# Sequence changes in a minibinder against an Lsr2 family protein

The target is an Lsr2 family protein from Actinomycetota.

Target sequence: MAQKVNIVLVDDIDGSEATETVTFGLDGTTYEIDLNDKNAAALRDVFSGYVGHARKVGAAPRRARRAAAASSGPSAKEIRDWARSNGHDVPDRGRVSAEVREAYDRAH

Starting binder sequence: GNEERERRRIRRRAKRERIRRIIPALREIARDLKRELERGGLSPEEREEIKRQLFIVMDFAIRLMMREKKLMEEEEEEEKKQ

Here is the predicted structure of the unmutated complex.
Amino acid sequence: MAQKVNIVLVDDIDGSEATETVTFGLDGTTYEIDLNDKNAAALRDVFSGYVGHARKVGAAPRRARRAAAASSGPSAKEIRDWARSNGHDVPDRGRVSAEVREAYDRAH
Amino acid sequence: GNEERERRRIRRRAKRERIRRIIPALREIARDLKRELERGGLSPEEREEIKRQLFIVMDFAIRLMMREKKLMEEEEEEEKKQ
Repeated sequence: MAQKVNIVLVDDIDGSEATETVTFGLDGTTYEIDLNDKNAAALRDVFSGYVGHARKVGAAPRRARRAAAASSGPSAKEIRDWARSNGHDVPDRGRVSAEVREAYDRAH
Repeated sequence: GNEERERRRIRRRAKRERIRRIIPALREIARDLKRELERGGLSPEEREEIKRQLFIVMDFAIRLMMREKKLMEEEEEEEKKQ
């Protein structure tokens, strides 16, 4: 009754049947290319040598977390650090109480 | 019928557009690899590895250009049959 359509992934390089889609980025642009096993291995070999000569960018994940949190206000850590500097007895981790948050908001 | 022909045209066009975007990216990678070979300070093993990588990237770019041209010719041939 239902007709099943076989979607065949075709290698972008040679037109053979592809087994995967490889994703790579260059200068902030993401590319996708459909490849068979041989061509995928070859492309990954190129990138492995390339990465070996490059400086790793993800060594400072703290900065990346701040950029990703653009939609939120001050972090709990910022509030706790301020509270401690201002004589509030707060834990090193966990949620900040409503009273402390309100005090922070009044001062900022 | 005509719907099947139109679906083939859409798929072929999408593939050509993908290939067209990938070719300049591969050419840029090839350019960077050529610069690495020119810089010096490479061990013989590093130099041979970069040459192999450059060959792979250039071969991919050439094959993609040939495939894009073939897809273009197929589209033109099908249009003539209308």

Binding has not been measured, and all structures and outcomes reported here are computational predictions.

## Mutant 1

The binder mutant p.Arg18Glu/p.Ile22Val/p.Glu49Asp/p.Arg52Asn ranks lower than the starting sequence, which remains the parent sequence. It removes a positive charge and shortens a side chain in each of the two helices. Neither sequence has a reliable placement on the target, so contacts cannot explain the decline.

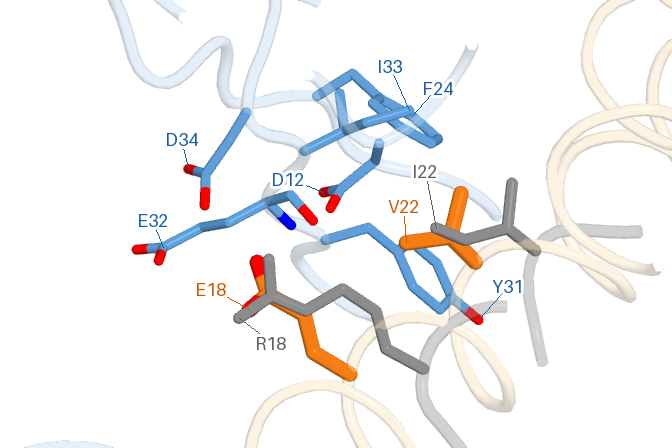
The changes p.Arg18Glu and p.Ile22Val near target Asp12, Tyr31, Ile33 and Asp34, with old side chains in gray, new ones in orange and target residues in blue. These views use one predicted model apiece and draw its polar contacts as dashes; the discussion ignores those that don't recur across predictions.

## Mutant 2

With p.Asp32Asn, the ranking is essentially unchanged. Replacing this helix 1 carboxylate with an amide removes a charge at similar size, but the binder's position remains uncertain. The change is not retained.

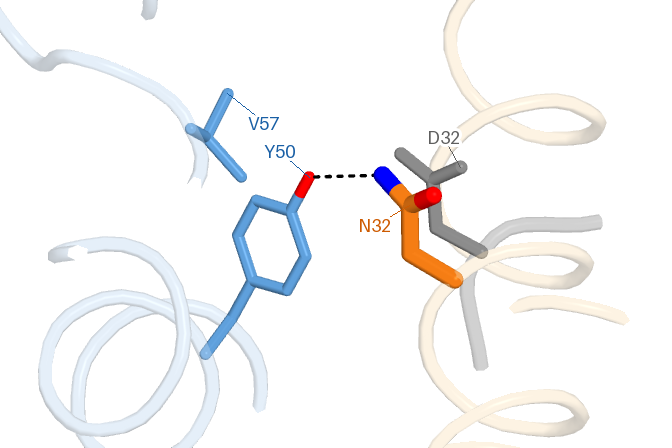
The change p.Asp32Asn with target Tyr50 and Val57.

## Mutant 3

The combination p.Glu36Met/p.Val57Leu/p.Arg63Met is predicted to stabilize the complex and becomes the parent sequence. A well-defined binding mode now appears. Binder Met36, in helix 1, lies against Tyr50 and His53 of the target helix. In binder helix 2, Leu57 meets target Val46, and Met63 meets Ile13 and Asp14 of a target loop. Added nonpolar surface plausibly suits these partners, although the three contributions cannot be separated.

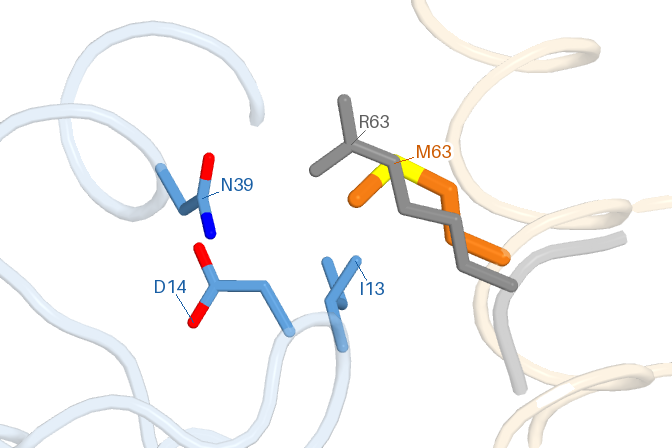
The change p.Arg63Met with target Ile13, Asp14 and Asn39.

## Mutant 4

The change p.Ile29Val leaves the ranking about level and is not adopted. Like isoleucine, the smaller valine in helix 1 contacts target Leu26, Phe47 and Tyr50, suggesting that this hydrophobic patch tolerates the loss of a methyl group.

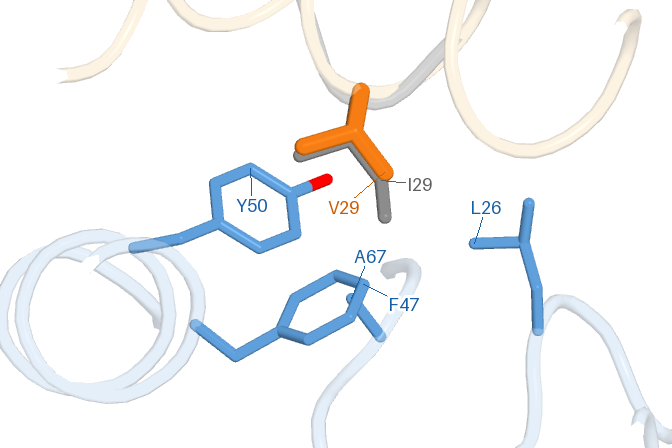
The change p.Ile29Val with target Leu26, Phe47 and Tyr50.

## Mutant 5

The change p.Arg67Lys is predicted to destabilize the complex severely, and the parent sequence is kept. Binder Arg67, in helix 2, rests against Gly15 of the target loop, whereas the lysine mutant has no dependable placement. Because the charge is conserved, arginine's reach or flat guanidinium group may matter, but this modest contact does not account for so large an effect.

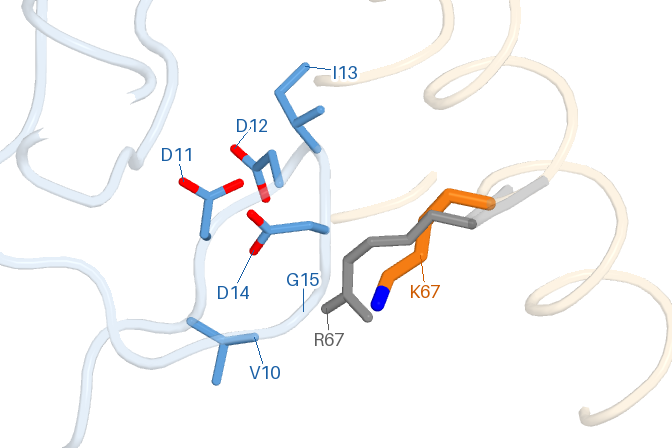
The change p.Arg67Lys beside the target loop from Val10 to Gly15.

## Mutant 6

With p.Leu26Phe, the modelled interface improves, and the change is carried forward. In binder helix 1, leucine only grazes target Phe24 and Leu43, while phenylalanine packs against both. The larger ring probably fills hydrophobic space between the target's strand and helix. Elsewhere, binder Arg67 gains contact with target Asp14, while binder Ile29 and Leu64 lose target Phe47 and Asp12, respectively.

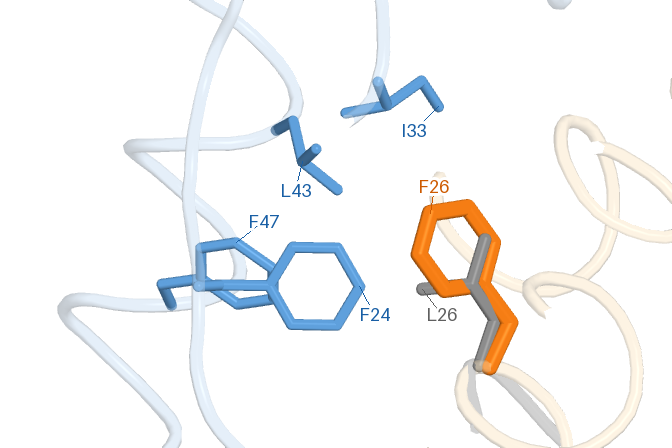
The change p.Leu26Phe with target Phe24, Ile33, Leu43 and Phe47.

## Mutant 7

The mutant p.Arg21Gln/p.Ile22Val/p.Glu46Asp ranks alongside the parent sequence and does not replace it. In helix 1, Gln21 packs against target Tyr31, which arginine only brushed, and Val22 contacts Tyr31 where isoleucine contacted target Ile33. In helix 2, Asp46 keeps target His53 and adds a salt bridge to target Lys56. Binder Arg18 and Glu28 pair with target Glu32 and binder Arg63's former site is unchanged in sequence, but binder Arg67 loses target Asp14. The added contacts bring no net gain.

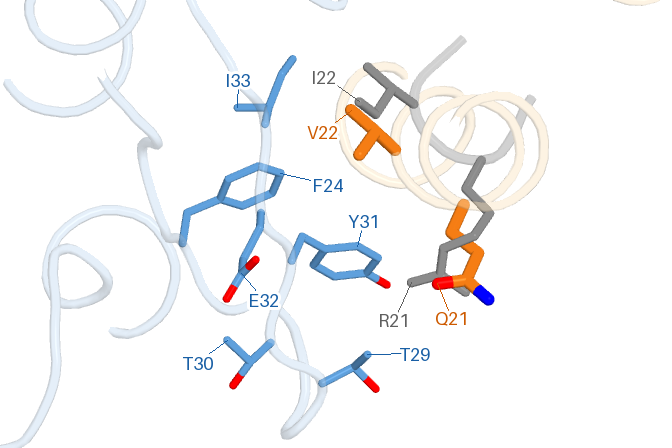
The changes p.Ile22Val and p.Arg21Gln with target Phe24 and Thr29 to Ile33.

## Mutant 8

The mutant p.Arg18His/p.Ala25Met/p.Met36Tyr is predicted to bind far more weakly and is discarded. All three changes lie in helix 1, and the binding mode becomes uncertain. In the parent sequence, Arg18 forms salt bridges with target Asp12 and Asp34, Ala25 sits against target Tyr31, and Met36 lies on target Tyr50 and His53. A shorter, mostly neutral histidine may fail to serve the acidic pair, and the bulkier residues may crowd their partners, but no single cause is isolated.

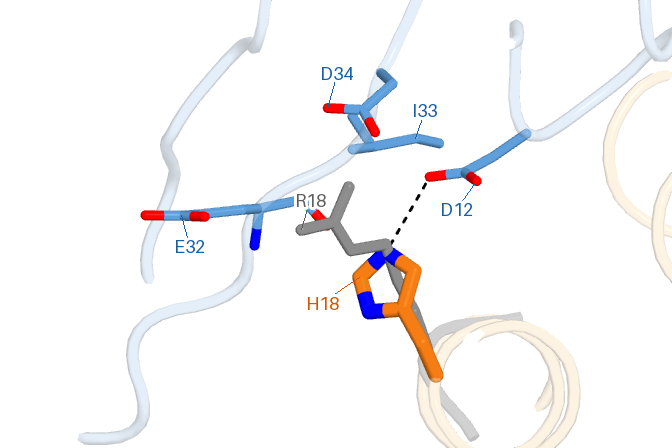
The change p.Arg18His with target Asp12, Glu32, Ile33 and Asp34.

## Mutant 9

No appreciable shift in ranking follows p.Ala14Glu/p.Glu48Arg/p.Phe60Leu, so the parent sequence stands. Binder positions 14 (helix 1) and 48 (helix 2) have no persistent target contact before or after. In helix 2, Phe60 touches target Ile13, Asn39, Ala42 and Leu43, whereas leucine keeps only Ile13 and Leu43. New contacts of binder Ile56 with target Ala42 and binder Ile29 with target Phe47 may compensate.

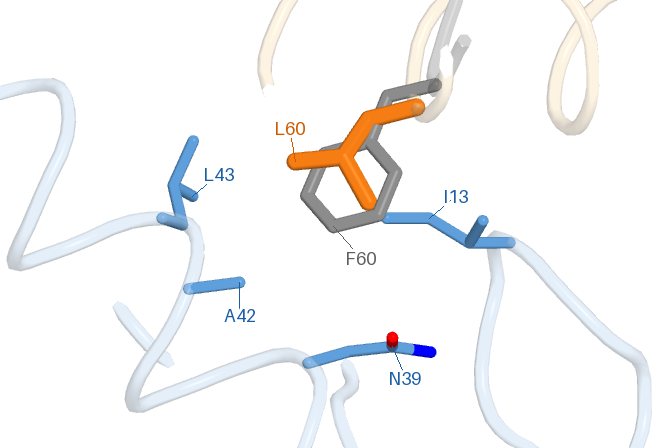
The change p.Phe60Leu with target Ile13, Asn39, Ala42 and Leu43.

## Mutant 10

The change p.Ile29Leu has little predicted effect on stability and is not retained. Leucine keeps this helix 1 position against target Leu26 and Tyr50 and restores contact with Phe47. Binder Arg18 and Glu46 gain salt bridges to target Glu32 and Lys56, respectively, while binder Arg67 loses target Asp14. Together with the valine result, this suggests that the site accepts several aliphatic shapes.

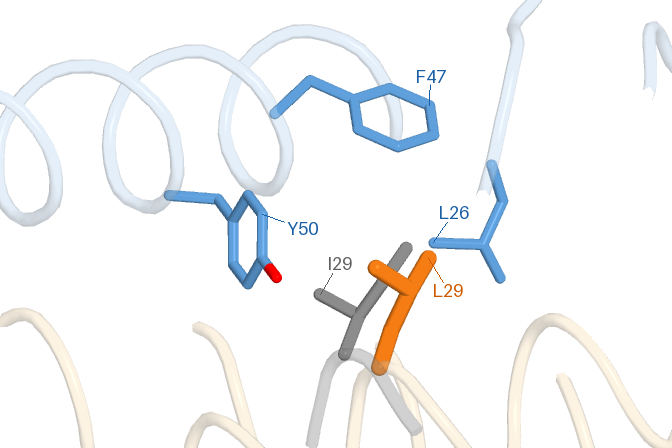
The change p.Ile29Leu with target Leu26, Phe47 and Tyr50.

## Mutant 11

The modelled interface deteriorates sharply with p.Lys15Glu/p.Arg18Lys/p.Phe60Gln, and the mutant is rejected. Binder Lys15, in helix 1, hydrogen-bonds to the backbone of target Val10 and forms salt bridges with target Asp12 and Asp34. Glutamate loses these interactions and brings negative charge to an acidic site, while Lys18 preserves the salt bridges of Arg18. Gln60 keeps target Ile13 and hydrogen-bonds to the target Asn39 backbone, but gives up Ala42 and Leu43, with binder Ile56 taking up Ala42. Charge reversal and lost hydrophobic packing are both plausible causes.

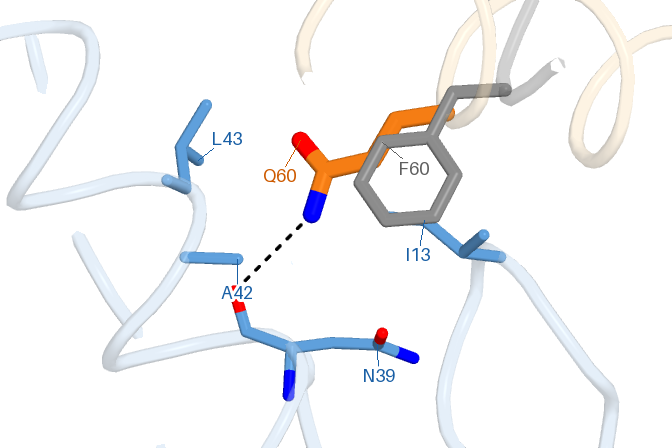
The change p.Phe60Gln with target Ile13, Asn39, Ala42 and Leu43.

## Mutant 12

The mutant p.Lys15Arg/p.Ser43Gly/p.Phe60Leu/p.Glu74Met ranks below the parent sequence and is set aside. Binder Arg15 touches target Val10 and pairs with Asp12, but lacks lysine's backbone hydrogen bond and Asp34 salt bridge. Leu60 again keeps only target Ile13 and Leu43, and binder Ile29 trades target Leu26 for Phe47. Binder positions 43 (connecting loop) and 74 (helix 2) make no lasting contact. Since Leu60 is tolerated in mutant 9, position 15 is the likelier source of the decline.

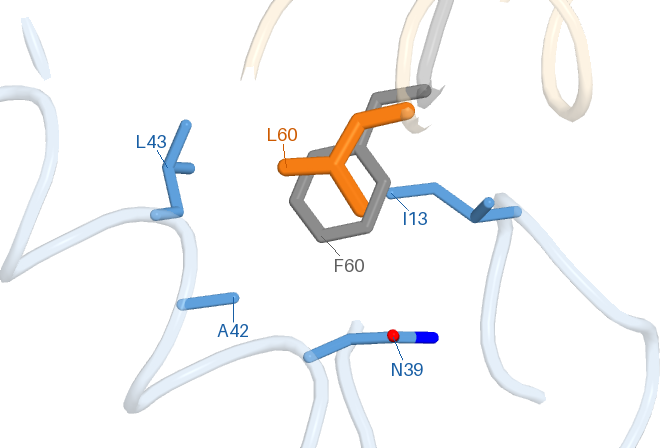
The change p.Phe60Leu with target Ile13, Asn39, Ala42 and Leu43.

## Mutant 13

The mutant p.Ile50Leu is predicted to bind more tightly and becomes the parent sequence. In binder helix 2, isoleucine contacts target His53, whereas leucine also covers target Gly49. Branching farther from the backbone may let leucine settle onto the space that glycine leaves on the target helix. Leucine's greater helix propensity could also contribute.

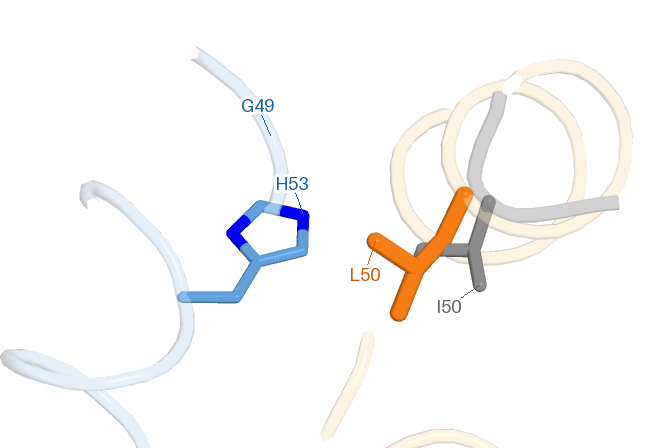
The change p.Ile50Leu with target Gly49 and His53.

## Mutant 14

A large destabilization of the complex is predicted for p.Phe26Tyr/p.Leu33Gln/p.Phe60Glu, which is not pursued. The mutant has no well-defined position on the target. In the parent sequence, Phe26 packs against target Phe24, Ile33 and Leu43, Leu33 (helix 1) against target Tyr50, and Phe60 against target Ile13, Asn39, Ala42 and Leu43. Introducing a hydroxyl, an amide and a charge at these largely nonpolar sites is probably costly, although the share of each is unknown.

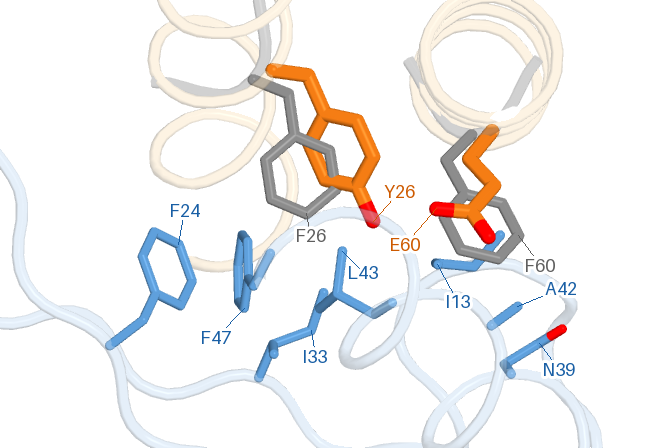
The changes p.Phe60Glu and p.Phe26Tyr, overlaid on the parent sequence's pose, with target Ile13, Phe24, Ile33 and Leu43.

## Mutant 15

The mutant p.Leu33Met/p.Arg39Ser/p.Met63Arg/p.Glu79Ala ranks about the same as the parent sequence, which is retained. Binder Met33 keeps target Tyr50 and also reaches Val46, and Leu42 in the binder loop gains target His53. Arg63 still packs on target Ile13 and replaces methionine's packing on Asp14 with a salt bridge, so either residue appears workable here. Binder positions 39 (helix 1) and 79 (helix 2) have no regular target partner.

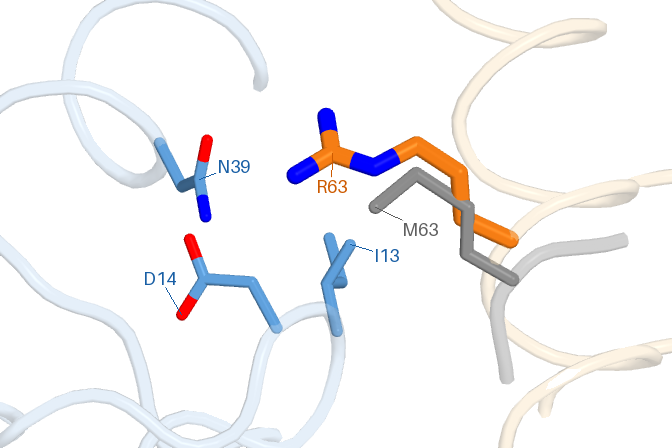
The change p.Met63Arg with target Ile13, Asp14 and Asn39.

## Mutant 16

The combination p.Gly1Ser/p.Asn2Met/p.Leu33Met/p.Ile56Thr ranks higher, and all four changes enter the parent sequence. Binder Met33 again spans target Val46 and Tyr50, while Thr56 in helix 2 maintains isoleucine's contact with Val46. The two N-terminal residues make no sustained contact. Binder Leu42 gains target His53, and binder Leu64 regains target Asp12. Broader packing may help, but Met33 also occurs in mutant 15 without a gain, so it cannot be credited alone.

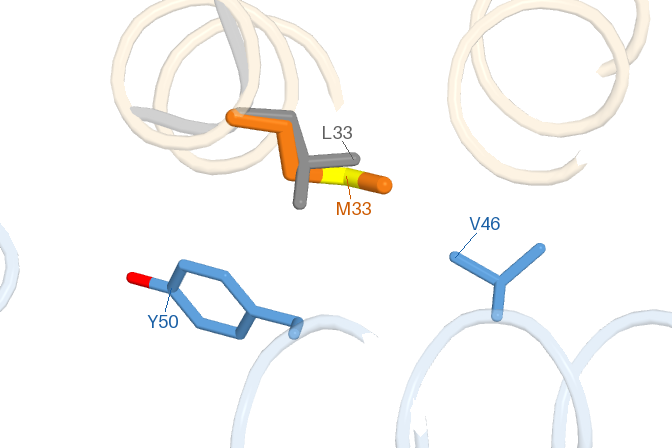
The change p.Leu33Met with target Val46 and Tyr50.

## Mutant 17

With p.Arg11Leu, the modelled interface neither improves nor deteriorates, and the change is dropped. Neither side chain at this helix 1 position engages the target consistently, which probably explains why losing the charge matters little.

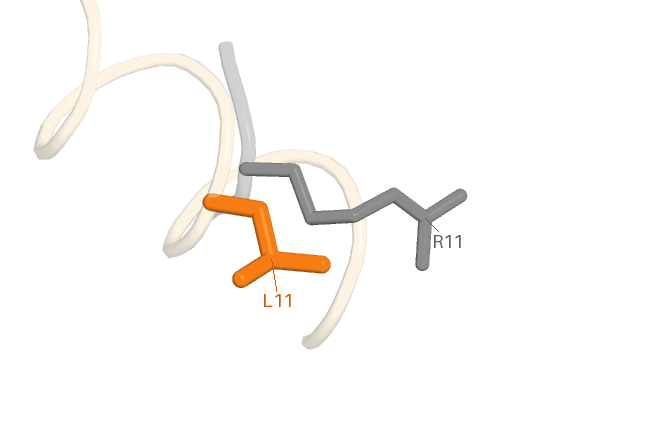
The change p.Arg11Leu, with no target residue near enough to be drawn.

## Mutant 18

Weaker binding is predicted for p.Lys15Arg/p.Lys51Arg/p.Phe55Met/p.Phe60Leu, and the parent sequence is kept. Binder Arg15 again lacks the hydrogen bond to target Val10 and the salt bridge to Asp34, while Leu60 gives up target Asn39 and Ala42. Binder Ile19 gains target Asp12, but binder Phe26 and Met63 lose target Ile33 and Asp14, respectively. Positions 51 and 55 in helix 2 stay out of the interface. The result resembles mutant 12, which shares Arg15 and Leu60.

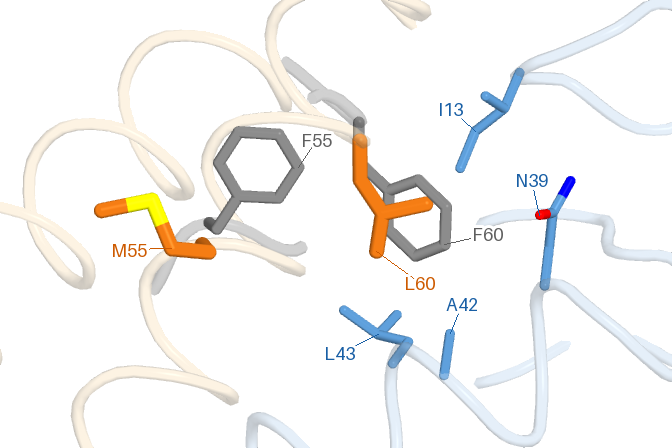
The changes p.Phe60Leu and p.Phe55Met with target Ile13, Asn39, Ala42 and Leu43.

## Mutant 19

The mutant p.Lys15Arg/p.Arg39Ser/p.Met63Arg/p.Glu76Ala ranks lower and is not adopted. Binder Arg15 retains only its salt bridge to target Asp12. Arg63 contacts target Ile13 and pairs with Asp14, while binder Arg67 loses target Gly15. Position 39 only skims target Val57 with either residue, and position 76 in helix 2 has no stable contact. Because Ser39 and Arg63 are tolerated in mutant 15, the evidence again points to Arg15, whose bulkier tip may fit poorly where lysine's ammonium group sits.

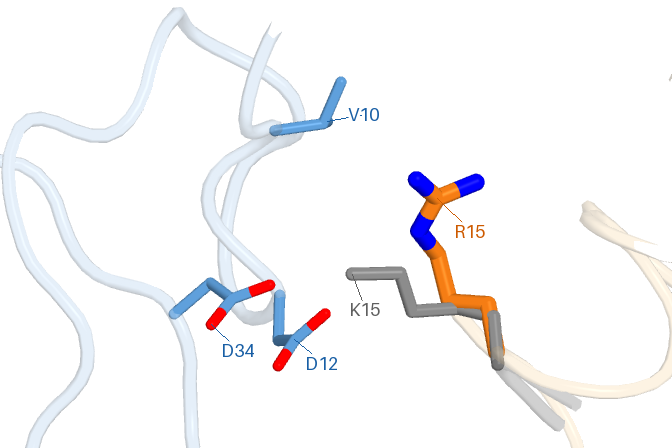
The change p.Lys15Arg with target Val10, Asp12 and Asp34.

## The resulting design and the target's preferences

The best design is mutant 16, which also carries the changes from mutants 3, 6 and 13. It ranks far above the starting sequence and has a confidently predicted interface.

Final binder sequence: SMEERERRRIRRRAKRERIRRIIPAFREIARDMKRMLERGGLSPEEREELKRQLFTLMDFAIMLMMREKKLMEEEEEEEKKQ

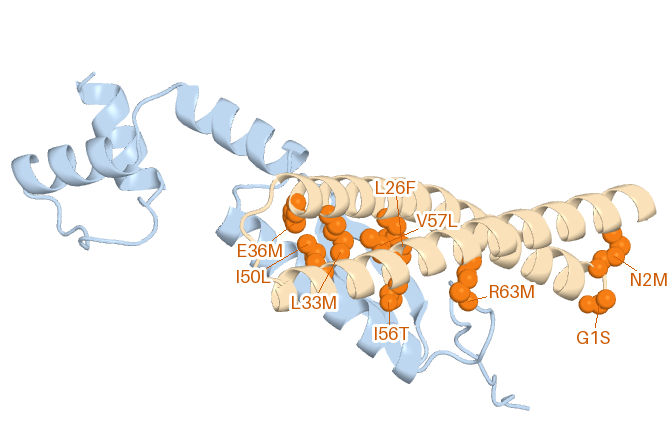
The final complex, with the target in pale blue, the binder in pale orange and side chains that differ from the start as orange spheres.

The predictions favor a hydrophobic center, with phenylalanine at binder position 26 against target Phe24, Ile33 and Leu43, and an aliphatic residue at 29 against target Leu26 and Tyr50. Binder position 60 accepts phenylalanine or leucine against target Ile13 and Leu43. Along the target helix, binder Met33, Met36, Leu50 and Leu57 cover Val46, Gly49, Tyr50 and His53. Of the accepted changes, only Phe26 and Leu50 are supported by single-change mutants.

At the target's acidic Asp12 and Asp34, the predictions favor positive side chains at binder positions 15 and 18. Lysine appears preferable at 15, where it also reaches the Val10 backbone, since every mutant with arginine or glutamate there ranks lower. Beside the target loop, arginine is strongly favored over lysine at binder position 67, while 63 accepts methionine or arginine.

The predictions argue against polar replacements at binder positions 26, 33 and 60, and against histidine at 18 with added bulk at 25 and 36, although these are tested only in combination. Additional salt bridges at the edge of the interface do not by themselves raise the ranking.